Shaping a minibinder for a bacterial methyltransferase-family domain

A tryptophan stands out at this binding site, its broad indole ring carried on a target helix with arginines close by. The target is a bacterial protein containing a methylated-DNA-[protein]-cysteine S-methyltransferase DNA binding domain, and its partner is a 79-residue helical minibinder. Every structure and binding outcome here is computed, with nothing measured at the bench.

Target sequence: MTKFTSPPDREYFNRLVWGIVNQVPEGKVTTYGFIAGLIPPPPGMETSDYRAWGARWVGGAMAACPAGVPWQRVIGAQGKISLRPGSGGIRQREMLEAEGIYFDERGKINLDTYGWNGPGEEWLRAHGLIIQDDMTGVS

Starting binder: PPNPKSVEEVAEAIGRQLAAEFRRRGLPLDSPPFGAIKQVSSDAIYELSKAHPELSPAELYHIFLEDLRRKARETYGPQ

Co-folded model of the target and the binder:
């Protein structure tokens, strides 16, 4: 149950996450769950367990995010930013608004309009993130 | 002292423990790391509860409290 509360190779997992986030174009956003869905679960991990932990692992990677990675483009499910309005929340929202992203009256971003469709197949293959049906079952 | 009786109470209690951990380490609560971890921890608690209905709220709390503290040590060093 707690066997997979951390990635088996945390540094490798984090670098994949940062690499994926670096592919998010200006004016687009993604979610923690979508990123997790691009990275295959460790061997032996149940799909339902990875569905629970994968986004949490991505959150940990973003907490350790290097300078230059466009962290502002990673938001919560349903289009919510991770920070509340205030000093930190204003910063993320301001960065996204400067990229042309619109927040509705509830402070949400429309993922149908601004949601990133993922990195290109060439990038995925180059990083060993092959397009398979089991990869899409995580999000 | 947290004694959660529901999955919702577990998520709220873990959120408070996360805030306390950030405060002890002098880490900002209005920053991307806190908000990101808080959001995904709440989501993970609900997903794990659905995957393992045999786990009580107290067991879920223990699992995520241990995970929270281990992640903090791995990311920010020992306290």
């Amino acid at each position: 149950m707690t066997k997979f509360t951390s990635p088996p190779d945390r540094e490798y997992f984090n670098r994949l996450v940062w690499g994926i986030v670096n592919q998010v174009p200006e004016g687009k956003v993604t979610t923690y769950g979508f990123i997790a869905g691009l990275i295959p679960p460790p061997p032996g991990m149940e799909t339902s367990d990875y569905r629970a932990w994968g986004a949490r692992w991505v959150g940990g990677a973003m907490a350790a995010c290097p300078a230059g990675v466009p962290w502002q483009r990673v938001i919560g499910a349903q289009g919510k930013i991770s920070l509340r309005p205030g000093s930190g929340g204003i910063r993320q929202r301001e960065m996204l608004e400067a990229e042309g992203i619109y927040f509705d009256e509830r402070g949400k971003i429309n993922l149908d309009t601004y949601g990133w469709n993922g990195p290109g197949e060439e990038w995925l293959r180059a990083h060993g993130l092959i397009i398979q049906d089991d990869m899409t079952g995580v999000s | 002292p947290p004694n959660p009786k529901s999955v919702e109470e577990v998520a709220e209690a873990i959120g408070r423990q996360l805030a306390a951990e950030f405060r002890r380490r002098g880490l900002p609560l209005d920053s991307p790391p806190f908000g990101a971890i808080k959001q995904v921890s709440s989501d993970a608690i609900y997903e794990l509860s659905k995957a393992h209905p045999e786990l009580s709220p107290a067991e879920l709390y223990h699992i995520f409290l241990e995970d929270l503290r281990r992640k903090a040590r791995e990311t920010y060093g020992p306290q």

Each step makes one change to the reference, meaning the best design so far. The starting binder holds that role first, although it cannot be placed on the target with confidence.

We begin with A44Y, which swaps alanine for tyrosine on the binder's second helix, where Ala44 has no reliable contacts to describe. In the prediction, the change makes the binder less sticky toward the target. The variant's placement is also uncertain, so contacts cannot explain the drop, and Ala44 stays.

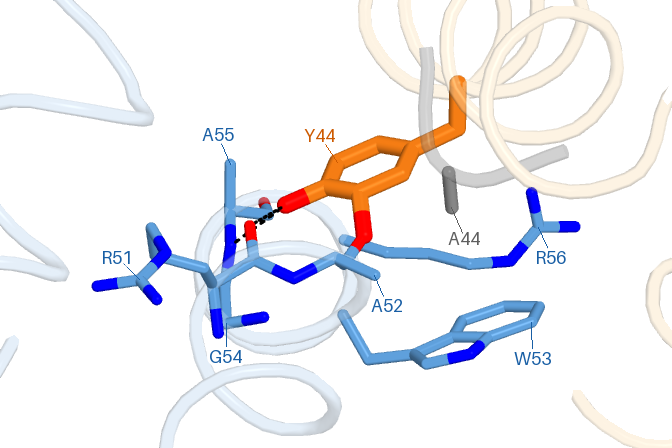
A44Y near target residues Arg51 through Arg56, with the old side chain gray, the new one orange and the target's residues blue. Throughout, dashed lines are the polar contacts of just the one model drawn; the description keeps to bonds found in a majority of the models.

H52R puts arginine in a binder loop, replacing a histidine whose partners are likewise unknown. The change is predicted to weaken binding and is dropped. There is still no trustworthy pose, so a poor fit for the longer, positively charged side chain is only a guess.

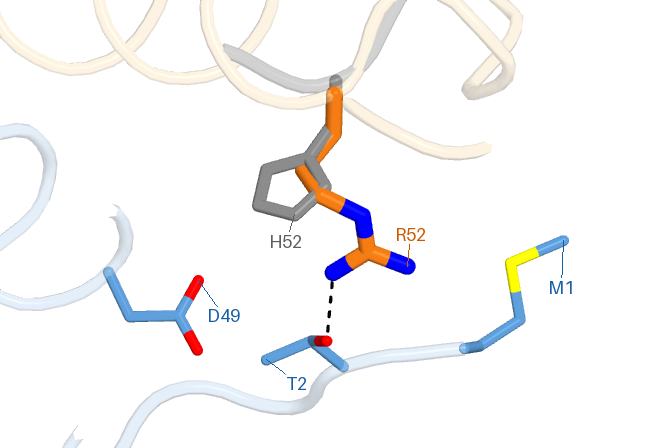
H52R beside target Met1, Thr2 and Asp49, with the old binder laid onto the new pose.

K71W replaces a third-helix lysine, also without assignable contacts, with tryptophan. If the binder takes on this change, its engagement with the target is expected to be greatly enhanced. A defined pose appears, with binder Trp71 resting against target Arg10, Gly60 and Ala63 and hydrogen bonding to the Gly60 backbone. Glycine and alanine leave a helix surface open, and a broad ring probably covers it better than a flexible lysine can. This variant becomes the reference.

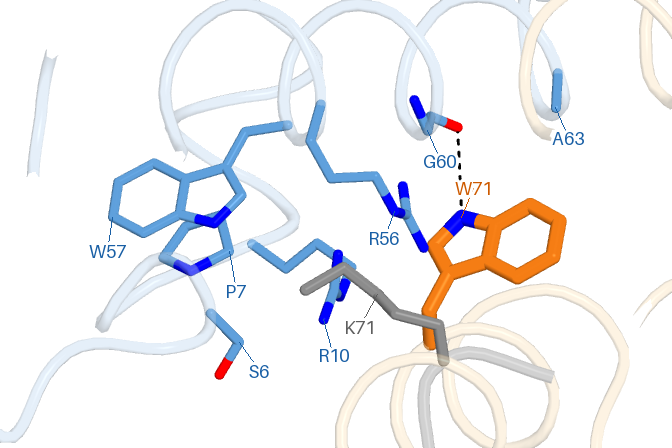
K71W among target residues including Arg10, Trp57, Gly60 and Ala63.

A36M lengthens a second-helix alanine that lies against target Tyr32. In the model, this variant binds about as tightly as the reference. Met36 reaches target Met62 and the target's own Trp71 instead, while binder Val40 picks up target Gly59. One set of nonpolar contacts seems to be traded for another, and Ala36 stays.

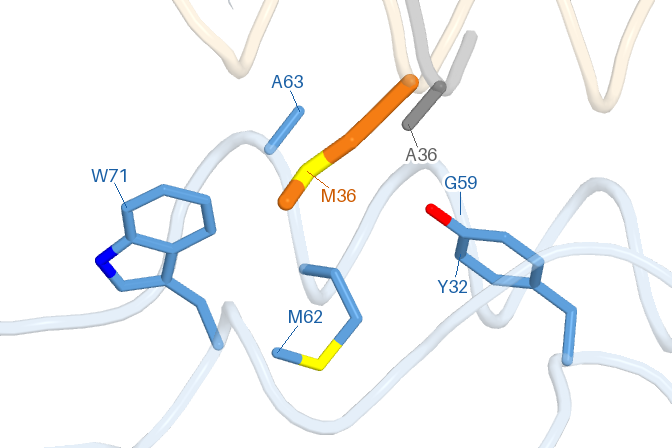
A36M with target Tyr32, Gly59, Met62, Ala63 and Trp71.

L29S puts serine in place of a binder loop leucine that only grazes target Gly86. Applied to the reference, it strongly disfavors predicted binding. Ser29 makes no lasting contact and the pose shifts, separating binder Ala51, His52 and Trp71 from target Ser48, Met1 and Arg10, respectively. The leucine, which is kept, may support the binder's own shape, affecting contacts far from its position.

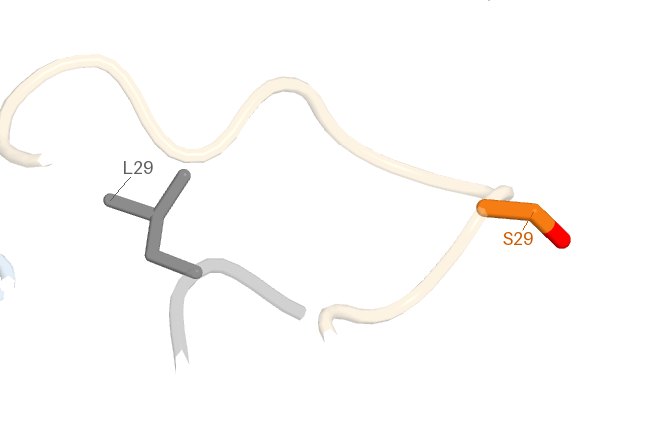
L29S with the old binder laid onto the new pose and no target residue near enough to draw.

F64A strips the ring from a third-helix phenylalanine that leans on target Trp53. The modelled binder becomes less sticky, so Phe64 stays. Ala64 hardly reaches the indole, suggesting that in this reference nothing makes up for the lost aromatic packing.

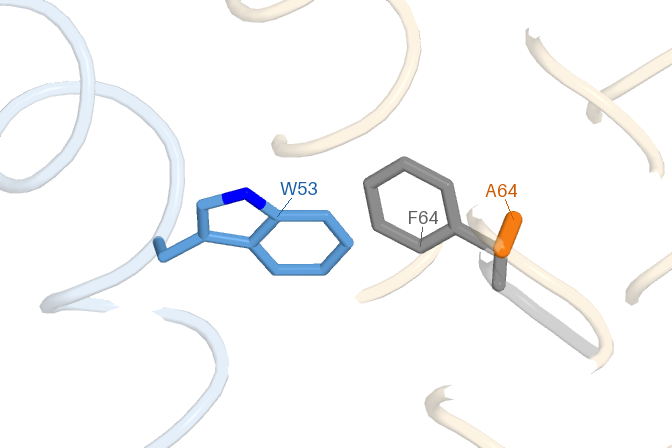
F64A beside target Trp53.

D30N neutralizes a binder loop aspartate that touches target Gly86 and shares a backbone-to-backbone hydrogen bond with it. Binding is predicted to be essentially unchanged, and the reference stands. Asn30 keeps the touch but loses the bond, and binder His52 parts from target Met1. Neither those contacts nor the charge appears essential.

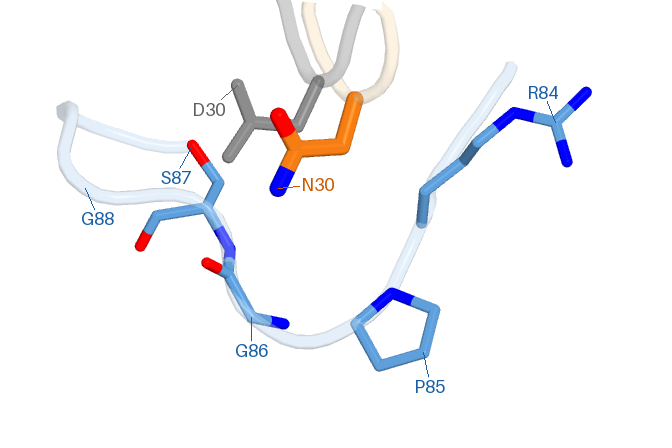
D30N along target residues Arg84 through Gly88.

H52Q revisits the binder's loop histidine, which now sits against target Met1 and hydrogen bonds to target Asp49. With this change, engagement is expected to be impaired, so His52 stays. Gln52 keeps the bond but loses Met1. Elsewhere, binder Arg70 loses a hydrogen bond to target Ser6, and binder Val40 gains target Gly59. Since arginine also fares worse, the compact ring may fit best, though the Met1 contact alone is an unlikely explanation because D30N sheds it harmlessly.

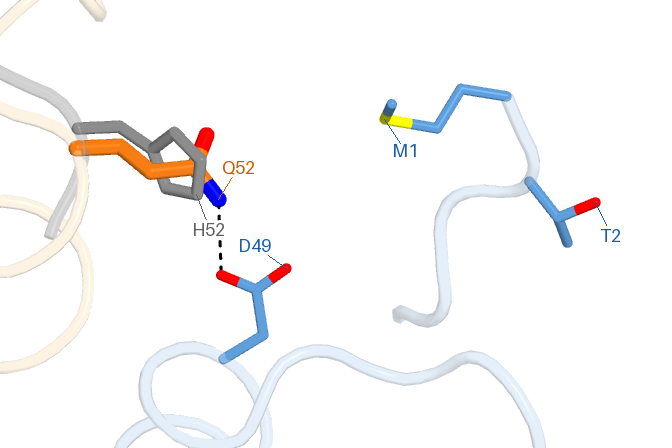
H52Q with target Met1, Thr2 and Asp49.

P32V exchanges a second-helix proline, in contact with target Trp71 and Gly88, for valine. This variant is computed to bind much like the reference and is not adopted. Val32 meets the same two residues, so either small nonpolar side chain seems to serve.

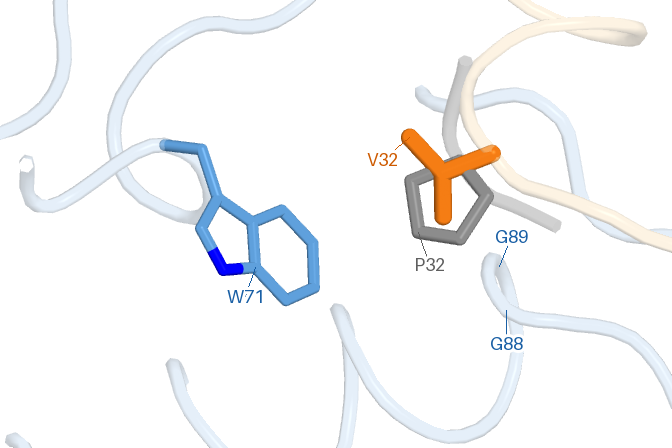
P32V near target Trp71, Gly88 and Gly89.

V40S brings a smaller, polar side chain to the second helix, where Val40 presses on target Tyr32, Ala55 and Arg56. Made on the reference, the change favors predicted binding. Ser40 touches only Tyr32, but binder Ala36 gains target Gly59, Met62 and Ala63. Binder Pro32 and Trp71 give up target Gly88 and Arg10, respectively, and binder Ser41 loses its hydrogen bond to target Arg56. Removing the branched valine plausibly lets the helix settle more snugly around Ala36. The new reference carries both K71W and V40S.

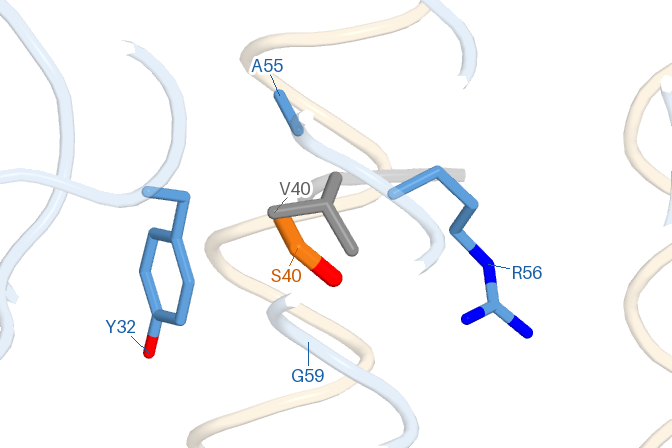
V40S with target Tyr32, Ala55, Arg56 and Gly59.

Q39Y alters the neighboring binder glutamine, which hydrogen bonds to target Tyr32 and Gln92 and nestles against Tyr32 and Ile81. The prediction makes this binder far less sticky, and the change is discarded. The complex no longer has a dependable pose, perhaps because a rigid aromatic ring is too bulky for this space.

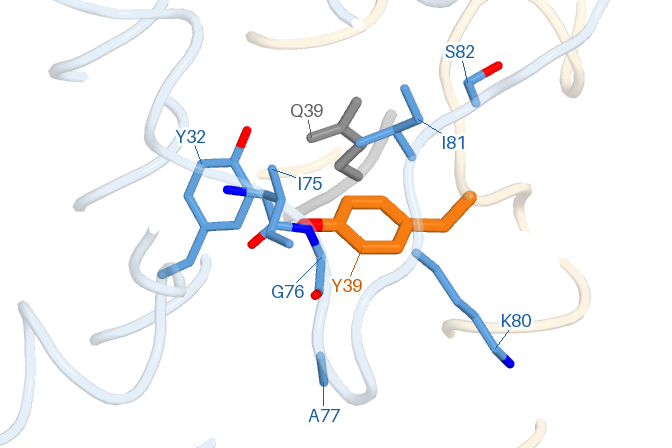
Q39Y laid onto the earlier design's pose, near target residues including Tyr32, Ile81 and Ser82.

P32V returns on the current reference, where binder Pro32 touches only target Trp71. It is predicted to leave binding about the same, so proline stays. Val32 adds target Ile90, while binder Gln39 gains target Gly76 but loses target Ile81 and both hydrogen bonds. These shifts may cancel or simply matter little.

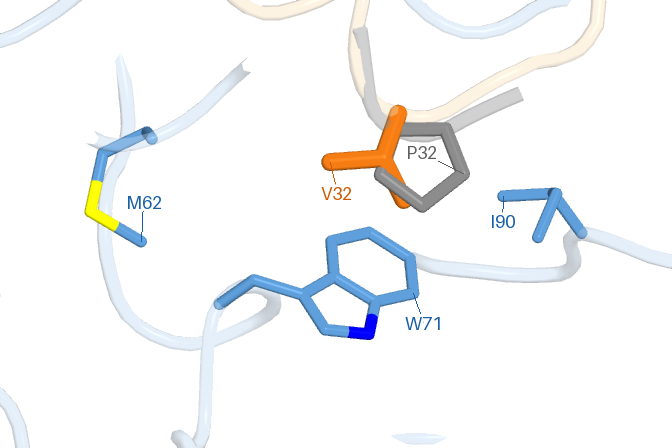
P32V with target Met62, Trp71 and Ile90.

F64A also gets another turn, with binder Phe64 still against target Trp53. If the binder takes it on now, engagement is expected to be preserved. Ala64 merely brushes target Phe4, but binder Ala44 and Ile63 gain contact with that residue, and binder Leu55 finds target Met1. Binder Leu48 and Ile63 leave Trp53, and binder Lys38 leaves target Ser82. Repacking may offset the missing ring this time, so the cost of a change can depend on its background. The reference keeps Phe64.

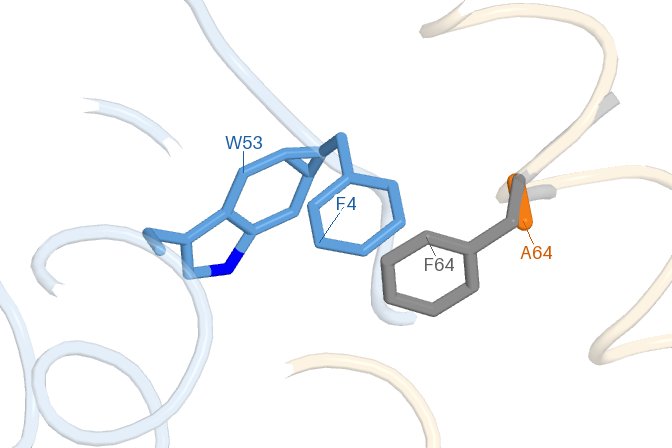
F64A with target Phe4 and Trp53.

A19L enlarges a first-helix alanine that has no consistent contact with the target. The variant is modelled to bind about as well as the reference and is set aside. Leu19 finds no steady partner either, presumably because it lies outside the interface.

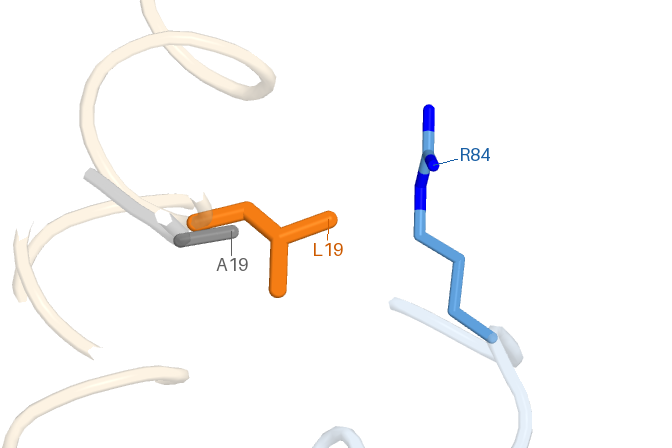
A19L with target Arg84.

P33V replaces a second-helix proline resting on target Ala63. Applied to the reference, it is neutral for predicted binding, and Pro33 stays. Val33 holds the same contact, which may be all this position needs. Binder Ala36 loses target Gly59 and binder Gln39 loses both hydrogen bonds, at no evident cost.

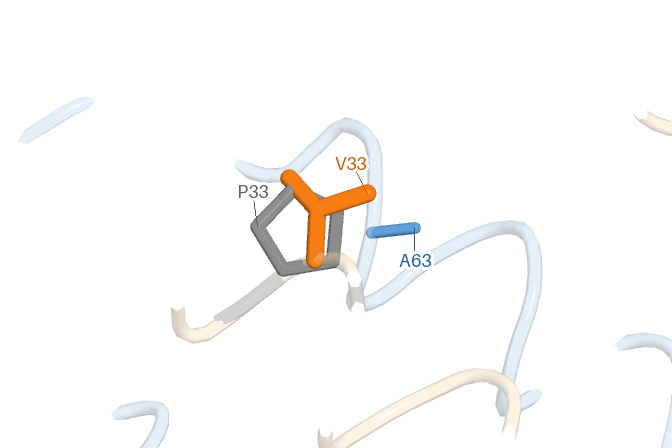
P33V beside target Ala63.

Q39D puts a shorter, charged side chain where binder Gln39 meets target Tyr32, Ile81 and Gln92. The computed binder is neither noticeably more nor less sticky, so glutamine remains. Asp39 lies against target Tyr32 and Ser82 without either hydrogen bond. Taken with the tyrosine result, this suggests that size matters more here than those bonds do.

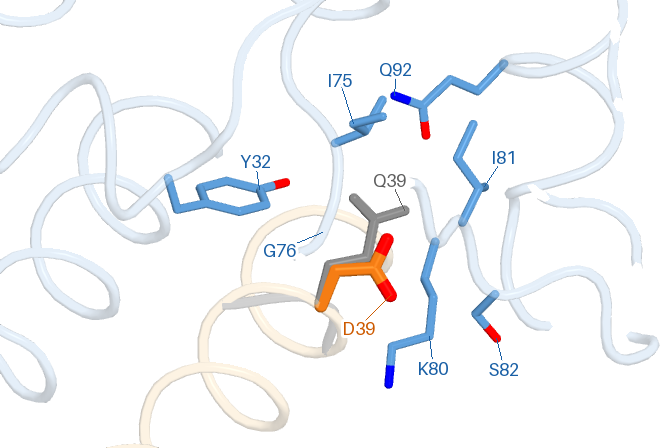
Q39D among target residues including Tyr32, Ile81, Ser82 and Gln92.

A44F adds a ring to binder Ala44, which touches target Ala52. Binding is predicted to stay about level, and the change is not kept. Phe44 reaches target Trp53 and Arg56 as well as Ala52, binder Asp67 gains packing with Arg56, and binder Asp30 hydrogen bonds to the backbone of target Gly88. However, binder Leu48 and Phe64 lose Trp53, and binder Ala36 loses target Gly59. The ring appears mostly to displace existing packing.

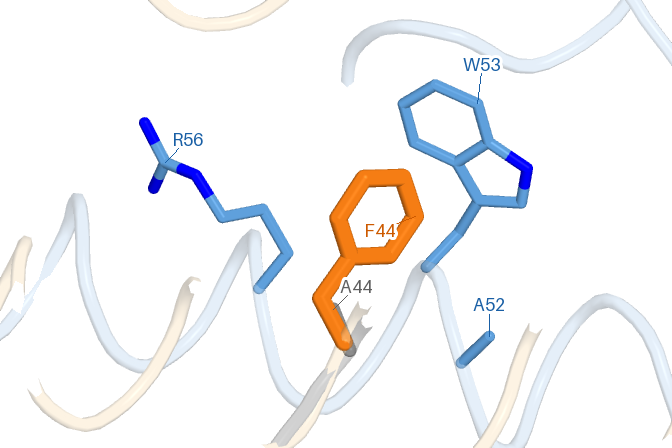
A44F with target Ala52, Trp53 and Arg56.

The best design overall is the starting binder with K71W and V40S, which ranks far above the start and has a confidently predicted interface.

Final binder: PPNPKSVEEVAEAIGRQLAAEFRRRGLPLDSPPFGAIKQSSSDAIYELSKAHPELSPAELYHIFLEDLRRWARETYGPQ

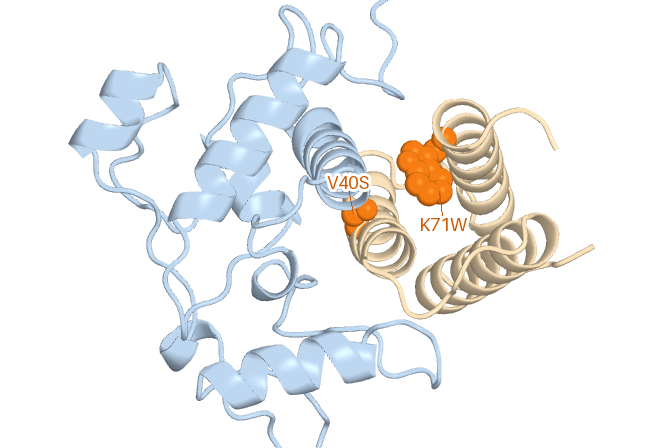
The whole final complex, with the target pale blue, the binder pale orange and the side chains that differ from the start as orange spheres.

The predictions favor a binder whose second helix carries most of the interface. Small side chains suit its closest approach, with Ser40 preferred over valine against target Tyr32, and Ala36 sufficient against target Gly59, Met62 and Ala63. Binder position 39 accepts a modest polar residue, glutamine or aspartate, while positions 32 and 33 each accept proline or valine. Target Trp53 is covered by the binder's nonpolar Leu48, Ile63 and Phe64, and binder Asp67 and Glu74 form salt bridges with target Arg56 and Arg10, respectively.

They also favor tryptophan at binder position 71, the source of the largest gain, although it is not among the final model's steady contacts. In the binder's loops, they prefer histidine at 52, facing target Asp49, and leucine at 29, probably for structural support. The changes to avoid are tyrosine at 39, serine at 29, and arginine or glutamine at 52. Trimming Phe64 or adding an aromatic ring at 44 is at best neutral for predicted binding.